Reshaping an antibody Fv against a DUF3006 domain-containing protein

The antibody Fv covered a surface built mostly of strands on its target, a DUF3006 domain-containing protein from Bacillota. Hydrophobic side chains there lay among lysines and aspartates. All structures and binding effects described here came from computation, not measurement.

Target sequence: MKAVIDRWEGEYAVLDIQGKIANIKKDQIPPDAREGDVLVKKHGQWMVDRKSSEKIKQETDHLADELWED

Starting Fv: VH: EVQLVESGGGVVQPGRSLRLSCAASGFTFPNANMHWVRQAPGKGLEWVAVISYNGSEKYYADSVKGRFTISRDNSKSTLYLQMNNLRAEDTAVYYCARDRKSRSGSGRFVIQPIGYWGQGTLVTVSS VL: QSVLTQPPSVSAAPGQKVTISCSGSSSNIGFLQVSWYQQLPGTAPKLLIYDDDDRPSGIPDRFSGSKSGTSATLGITGLQTGDEADYYCGTWDLSLEADVFGGGTKLTVL

Structure prediction before any mutation:
Amino acid sequence: MKAVIDRWEGEYAVLDIQGKIANIKKDQIPPDAREGDVLVKKHGQWMVDRKSSEKIKQETDHLADELWED
Amino acid sequence: EVQLVESGGGVVQPGRSLRLSCAASGFTFPNANMHWVRQAPGKGLEWVAVISYNGSEKYYADSVKGRFTISRDNSKSTLYLQMNNLRAEDTAVYYCARDRKSRSGSGRFVIQPIGYWGQGTLVTVSS
Amino acid sequence: QSVLTQPPSVSAAPGQKVTISCSGSSSNIGFLQVSWYQQLPGTAPKLLIYDDDDRPSGIPDRFSGSKSGTSATLGITGLQTGDEADYYCGTWDLSLEADVFGGGTKLTVL
């Protein structure tokens, strides 16, 4: 299962998990995680999934280029 | 003060239908996700259903899918549970419950702990 | 069978400490945060602990929560006779798309 960091709110990370919102305490989130990162939880620990996070960034940049037509 | 008052419980025969209501007060009803949770006599809690604050998302326990429908009328601050094709194992006290936090915003479902409970209404399904 | 597993009962003397365990899986406790509910005899449940270890206003700090892996624990210190109740853990299950509860633990204060 994967989650996307939607934003930070106070002491919580707001996670998007398959279209549902979960508020997870910040101290459980890796300190290097940023909004838009994809997280996985393995063995009770949240980890940044760098391959999925990079893939989402690449797809977003590609969509922006396609929408820019003159 | 948050208040949740259930009504509509009673004794019905198997196969029949019953509609429960929950009158809510003391909070902005359209800002809160609402639940039904039941408890068979002498048994533990069993979650039944949740409806999002604007009614756009609904989730049900497998034991009631296809037979029960959760709904809400935000203009009347009222939560409903329509129970069709009732079975003996549906006998329980039915609690109306509210998520801990009220939020406004999109219709996306926010996973939250249950924060407030009514006192329940008894439904008995007996031949 | 409850999705979350709790011992059926625990007991201890006034002033003592007890813990109540709640065992789940990676689709619930292992992924999401746990709540605990107290149900005094003849009453509706009330929220006791949320977000693994937080207390709502009005809940004394002798009630505590913790979580490790797929298991959660409720701790109660300074036991009082008024703590005799059924205690339930609860959380969302991502696979079932449902809230799930433990089977409940009856606390007796001897």
């Amino acid at each position: 299962m994967k989650a996307v960091i939607d934003r930070w709110e106070g002491e919580y990370a707001v996670l998007d998990i398959q279209g549902k919102i979960a508020n997870i305490k910040k101290d459980q989130i890796p300190p290097d995680a940023r909004e838009g990162d994809v997280l996985v939880k393995k063995h009770g620990q949240w980890m940044v999934d760098r391959k999925s996070s990079e893939k989402i960034k690449q797809e977003t940049d590609h969509l922006a280029d396609e929408l820019w037509e003159d | 003060e948050v208040q949740l008052v259930e009504s509509g419980g009673g004794v019905v025969q198997p196969g029949r239908s019953l509609r429960l209501s929950c009158a809510a007060s003391g909070f902005t009803f359209p800002n809160a996700n609402m639940h039904w949770v039941r408890q068979a006599p002498g048994k533990g809690l069993e979650w039944v259903a949740v409806i999002s604050y604007n009614g756009s998302e609904k989730y049900y326990a497998d034991s009631v899918k296809g037979r029960f429908t959760i709904s809400r009328d935000n203009s009347k601050s009222t939560l409903y549970l329509q129970m069709n094709n009732l079975r003996a194992e549906d006998t329980a006290v039915y609690y109306c419950a509210r998520d801990r936090k009220s939020r406004s915003g999109s219709g996306r479902f926010v996973i939250q702990p249950i924060g407030y409970w009514g006192q329940g209404t008894l439904v008995t399904v007996s031949s | 069978q409850s999705v979350l597993t709790q011992p059926p009962s625990v007991s201890a003397a006034p002033g003592q400490k007890v813990t109540i365990s709640c065992s789940g899986s990676s689709s619930n406790i292992g992924f999401l945060q746990v709540s605990w509910y107290q149900q005094l005899p003849g009453t509706a449940p009330k929220l006791l602990i949320y977000d693994d270890d937080d207390r709502p206003s009005g809940i004394p700090d002798r009630f505590s929560g913790s979580k490790s892996g797929t298991s959660a624990t409720l701790g109660i210190t300074g036991l009082q006779t008024g703590d005799e109740a059924d205690y339930y853990c609860g959380t969302w299950d991502l696979s079932l798309e449902a809230d799930v509860f433990g089977g409940g633990t009856k606390l007796t204060v001897l």

Numbering is sequential along each chain; binder residues are marked VH or VL, and unmarked residues are the target's. In the starting model, CDR-H3 lay along K20 and I21, with VH R108 reaching D16. CDR-L1 and CDR-L3 covered the hydrophobic patch around M1 and I17, while CDR-L2 aspartates paired with K25. Each step was made from, and compared with, the best design so far.

1. VH R103->Y + VL L94->D + VL D99->S changed a leucine resting on M1 and I17 and two residues without lasting target contacts. Predicted binding was far weaker, and the complex could not be modelled reliably. A carboxylate on the hydrophobic patch was a plausible cause, though it was not tested alone.

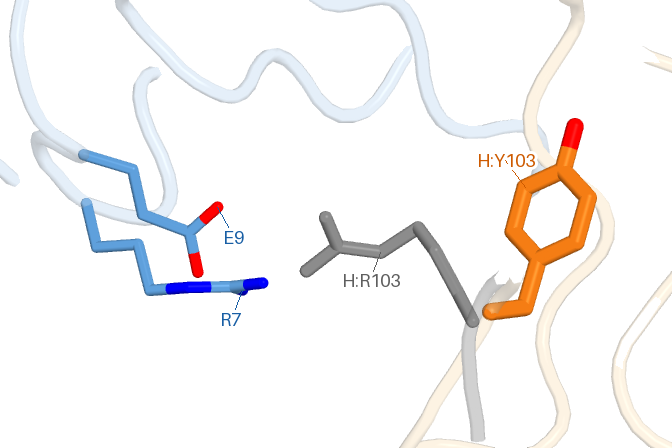
VH R103->Y is overlaid on the earlier pose near R7 and E9, with the old side chain gray, the new one orange and target residues blue. In every panel, a dashed line is a polar contact in that particular model; the text goes by what most predictions agree on, which may be fewer bonds.

2. VH S102->I replaced a CDR-H3 serine that had no consistent partner on the target. The variant came out far behind in the prediction, with no dependable binding orientation. The contacts did not explain the loss.

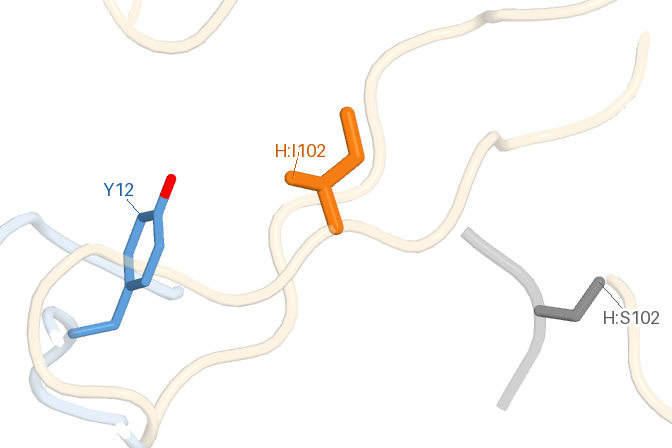
VH S102->I is overlaid on the earlier pose near Y12.

3. VH K101->E reversed the charge of a CDR-H3 residue lacking stable target contacts. It was predicted to boost binding and was kept. The glutamate found no partner either, but the Fv shifted: VH R108 gained a salt bridge to D6 and approached R7, while VL Q33 and VL D51 lost hydrogen bonds to K25. The benefit was presumably indirect, perhaps from shedding positive charge.

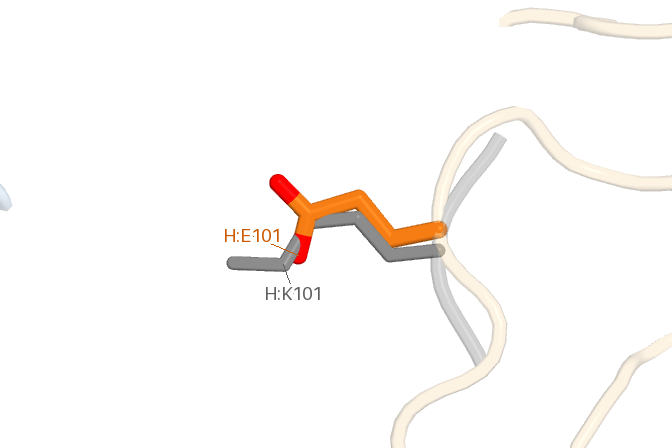
VH K101->E is shown with no target residue nearby.

4. VH S106->D altered a CDR-H3 serine that grazed R7 and I21. Predicted binding was stronger, making this the best design so far. The aspartate formed no persistent contact, so it may have helped by offsetting the loop's positive charge near R7.

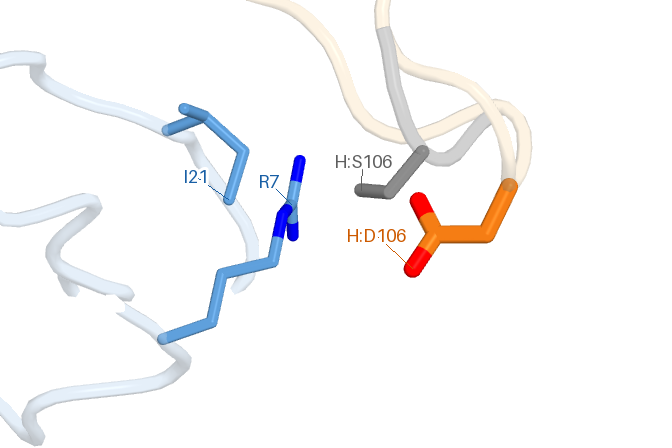
VH S106->D is shown with R7 and I21.

5. VH S102->I was tried in the now more acidic loop, where the serine still had no partner. Predicted binding was essentially unchanged, and the serine stayed. Isoleucine did not engage the target either; its earlier penalty apparently depended on the surrounding sequence.

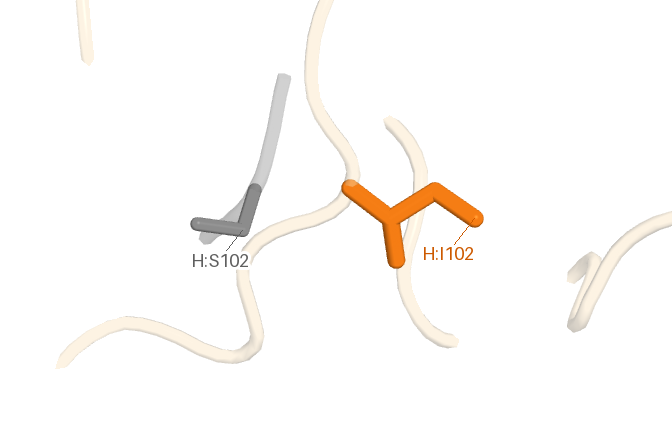
VH S102->I appears without target neighbours.

6. VH Y53->S removed a CDR-H2 ring with no regular target contact. It came out level in the prediction and was not retained. Although VH R103 now met Y12 and the VH S104 backbone bonded to R7, these additions brought no evident advantage.

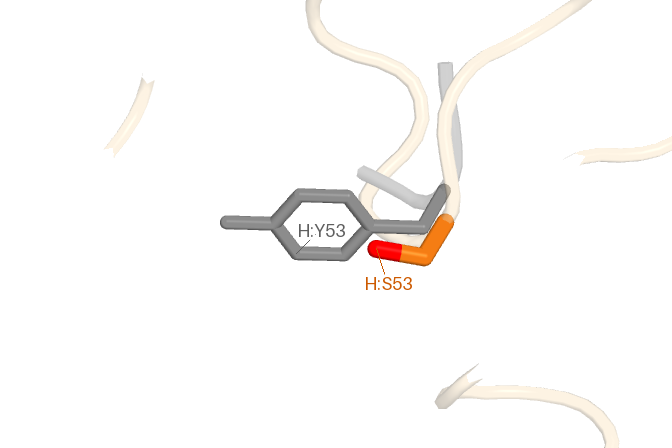
VH Y53->S is shown with no target residue in range.

7. VL L32->H + VL D51->N + VL E97->S changed residues that, respectively, brushed I17 and A22, hydrogen-bonded to Y12 and formed a salt bridge with K20. Together they were expected to reduce affinity sharply. The histidine reached A22 and N23 and the asparagine kept the Y12 bond, but the salt bridge vanished and the Fv moved, separating VH F109 from K20 and I21. Loosening that strand probably outweighed the new contacts.

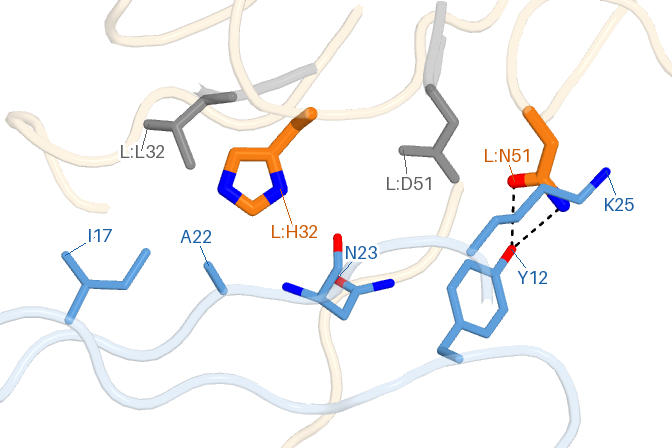
VL D51->N + VL L32->H are shown with Y12, I17, A22, N23 and K25.

8. VH N54->D added an acid at a CDR-H2 position with no stable hold on the target. Predicted binding held steady, and the substitution was dropped. The aspartate also went unpartnered, suggesting that negative charge did not help everywhere.

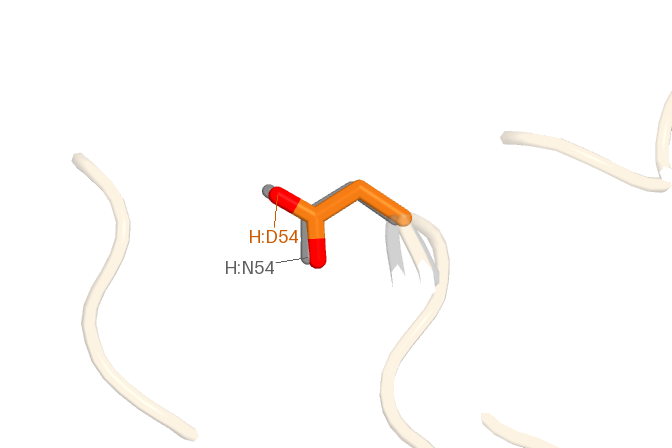
VH N54->D appears with no target residue close by.

9. VH R108->K + VH F109->G + VL S27->Q replaced the arginine bridging D6 and D16, the phenylalanine lying along K20 and I21, and an unengaged CDR-L1 serine. This combination fell far behind in the prediction. The glutamine reached M1, but lysine made neither salt bridge, and glycine lost the K20 packing and the backbone bond to I21. A more flexible loop may have paired poorly with the strand.

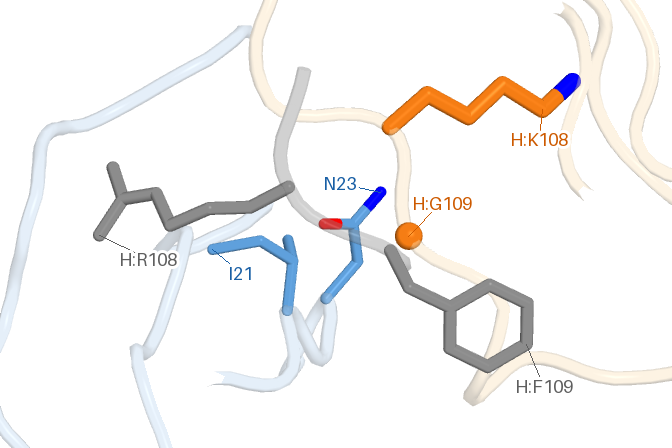
VH R108->K + VH F109->G are shown near I21 and N23, with the old binder overlaid on the new pose.

10. VH Y59->S + VL D51->K + VL L94->S altered the tyrosine against K20, the aspartate bonded to Y12 and the leucine over M1 and I17. Predicted binding was much weaker. Of those contacts only the one to M1 stayed firm, and VL E97 lost its bridge to K20. Reduced packing and a lysine near K25 could both have contributed.

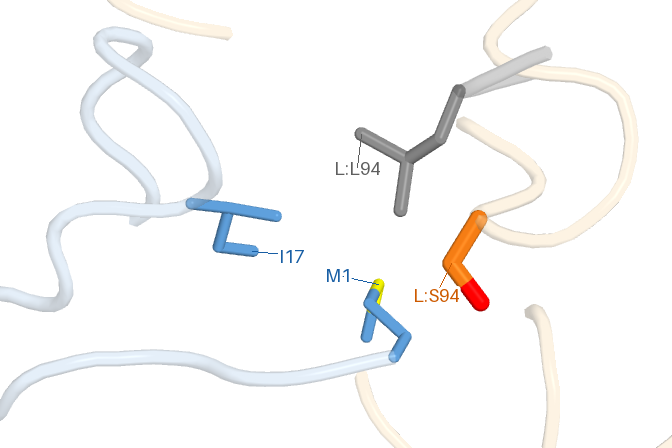
VL L94->S is shown with M1 and I17.

11. VH S102->I + VH R103->Y + VL Q33->D changed two unengaged CDR-H3 residues and a CDR-L1 glutamine resting on I24. The set was predicted to diminish binding greatly, and no trustworthy complex emerged. Charge beside I24 may have been costly, but its effect could not be separated from the others.

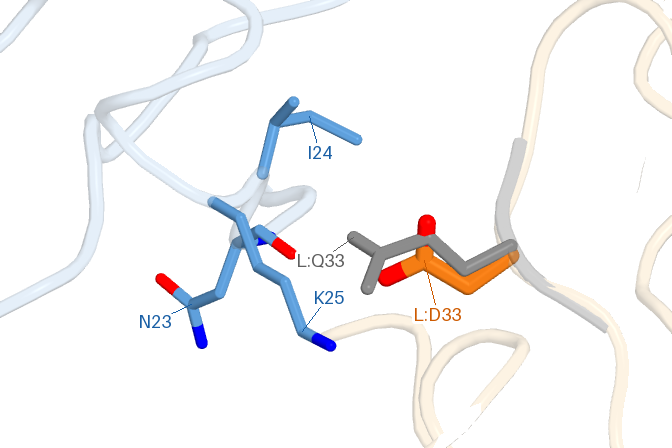
VL Q33->D is overlaid on the earlier pose beside N23, I24 and K25.

12. VL D53->E lengthened a CDR-L2 acid paired with K25. Expected affinity was about the same, so the aspartate remained. Glutamate lost the salt bridge, which was perhaps dispensable because VL D54 also paired with K25.

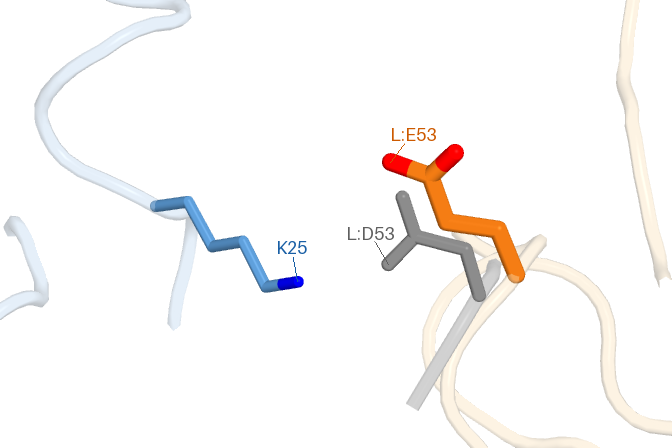
VL D53->E is shown with K25.

13. VH E101->F + VH Q112->E + VL P56->E changed two CDR-H3 residues and one in CDR-L2, none in sustained contact with the target. The variant came out ahead in the prediction, and all three were carried forward. Only VH E112 engaged directly, hydrogen-bonding to N23; VH R103 also settled against N23, and the VH S104 backbone bonded to R7. A better-seated CDR-H3 seemed likely, though no single substitution could be credited.

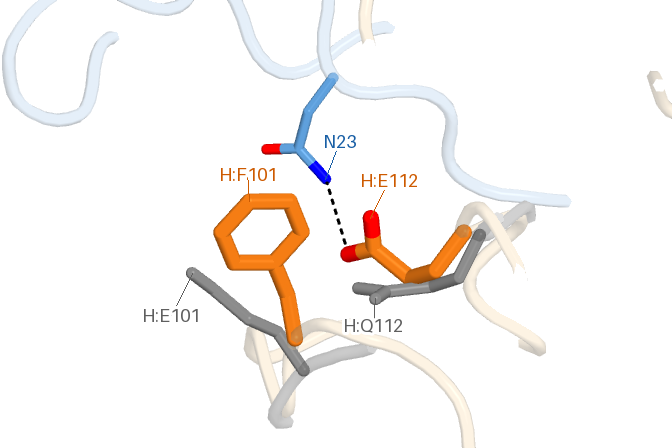
VH Q112->E + VH E101->F are shown with N23.

14. VL F31->V shrank the CDR-L1 side chain nestled among M1, I17, K41 and W46. Predicted binding hardly moved, and phenylalanine was retained. Valine lost I17 but kept the rest, and new hydrogen bonds from VL Q33 and VL D52 to Q28 may have compensated.

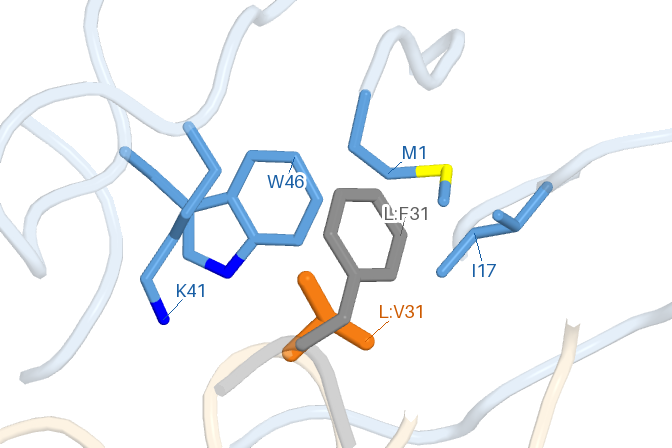
VL F31->V is shown among M1, I17, K41 and W46.

15. VH R108->D + VH E112->K + VL D51->S replaced, in turn, the partners of D6 and D16, of N23, and of Y12 and K25. They were expected to reduce affinity severely, and the Fv could not be placed with confidence. Repulsion between VH D108 and the target aspartates was one likely contributor.

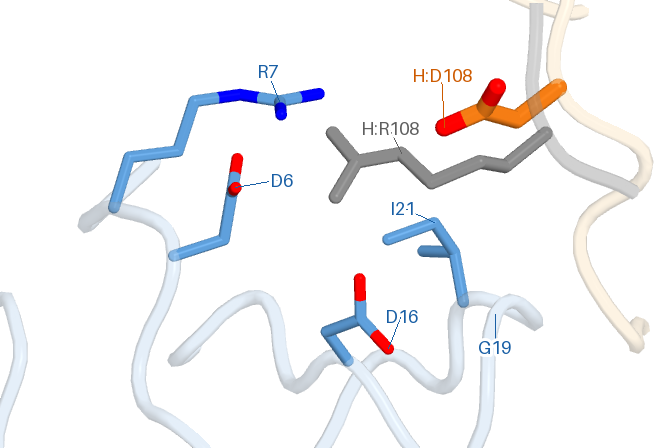
VH R108->D is overlaid on the earlier pose with D6, R7, D16, G19 and I21.

16. VH R108->F changed only the arginine that bridged D6 and D16 and leaned on G19 and I21. Predicted binding was weaker. The ring merely skimmed G19 and I21 and could form no salt bridges, suggesting that hydrophobic bulk could not replace arginine's charge and reach.

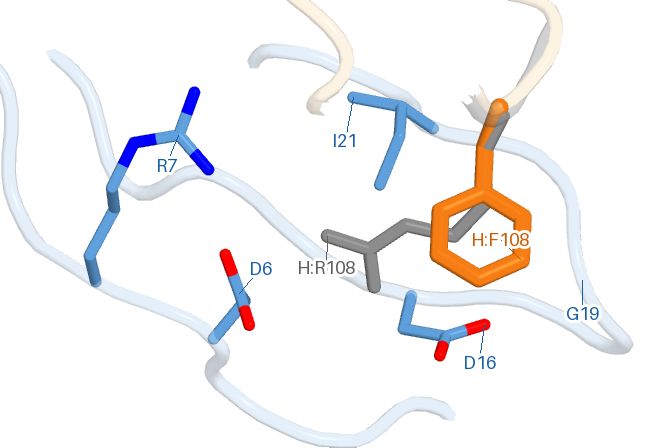
VH R108->F is shown with D6, R7, D16, G19 and I21.

17. VH Y59->Q + VH I111->F + VL G30->Y changed two residues flanking K20, the isoleucine also backbone-bonded to I21, and a glycine whose backbone bonded to K41. The prediction put this variant far behind, with its placement uncertain. The added rings may have crowded these close backbone contacts, though neither was tested alone.

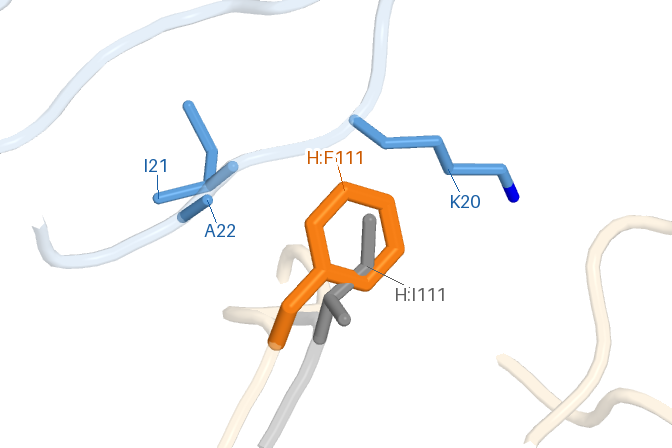
VH I111->F is shown with K20, I21 and A22.

18. VH S104->Y enlarged the CDR-H3 residue whose backbone bonded to R7. Predicted binding was comparable, and the substitution was not adopted. That bond survived, presumably because it needed no particular side chain. VH E112 lost its bond to N23, hinting that this contact was not essential.

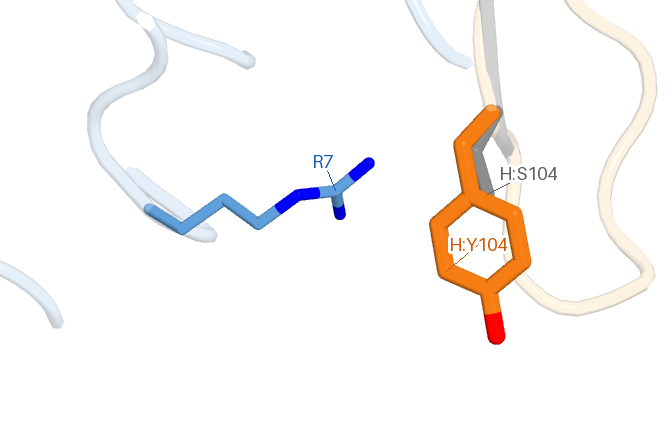
VH S104->Y is shown with R7.

The best design overall came from step 13 and carried VH K101->F + VH S106->D + VH Q112->E + VL P56->E. Its predicted binding was far stronger than that of the starting Fv, and its interface was modelled with confidence.

Final Fv: VH: EVQLVESGGGVVQPGRSLRLSCAASGFTFPNANMHWVRQAPGKGLEWVAVISYNGSEKYYADSVKGRFTISRDNSKSTLYLQMNNLRAEDTAVYYCARDRFSRSGDGRFVIEPIGYWGQGTLVTVSS VL: QSVLTQPPSVSAAPGQKVTISCSGSSSNIGFLQVSWYQQLPGTAPKLLIYDDDDRESGIPDRFSGSKSGTSATLGITGLQTGDEADYYCGTWDLSLEADVFGGGTKLTVL

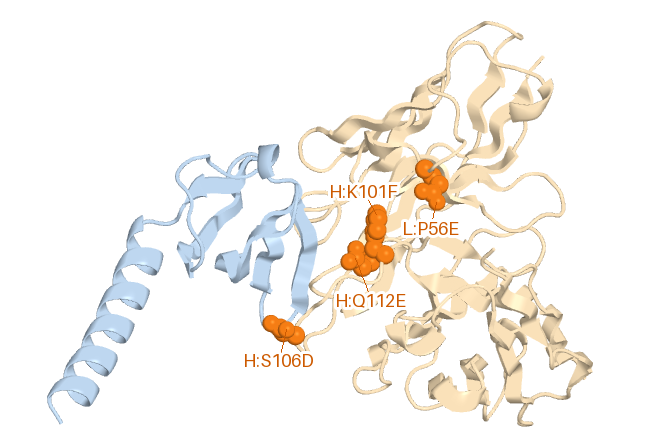
The final complex shows the target in pale blue and the binder in pale orange, with substituted side chains as orange spheres.

The predictions favored a CDR-H3 lying along the K20–I21 strand, with hydrophobic residues at VH 109 to 111, backbone bonds to I21, and arginine at VH 108 reaching D6 and D16. Around it, the best design enclosed K20 with aromatic VH Y59 and VL W92 and acidic VL E97, covered M1 and I17 with hydrophobic VL F31 and VL L94, and offered CDR-L2 acids to Y12 and K25. Valine at VL 31 and glutamate at VL 53 were tolerated.

The predicted gains came at positions with little initial contact and, taken together, left CDR-H3 less positive. The predictions argued against replacing VH R108 and, less certainly because those substitutions came in groups, against stripping the partners of K20, making VL 94 polar, removing the acid at VL 51, or adding bulk at VH 111 and VL 30.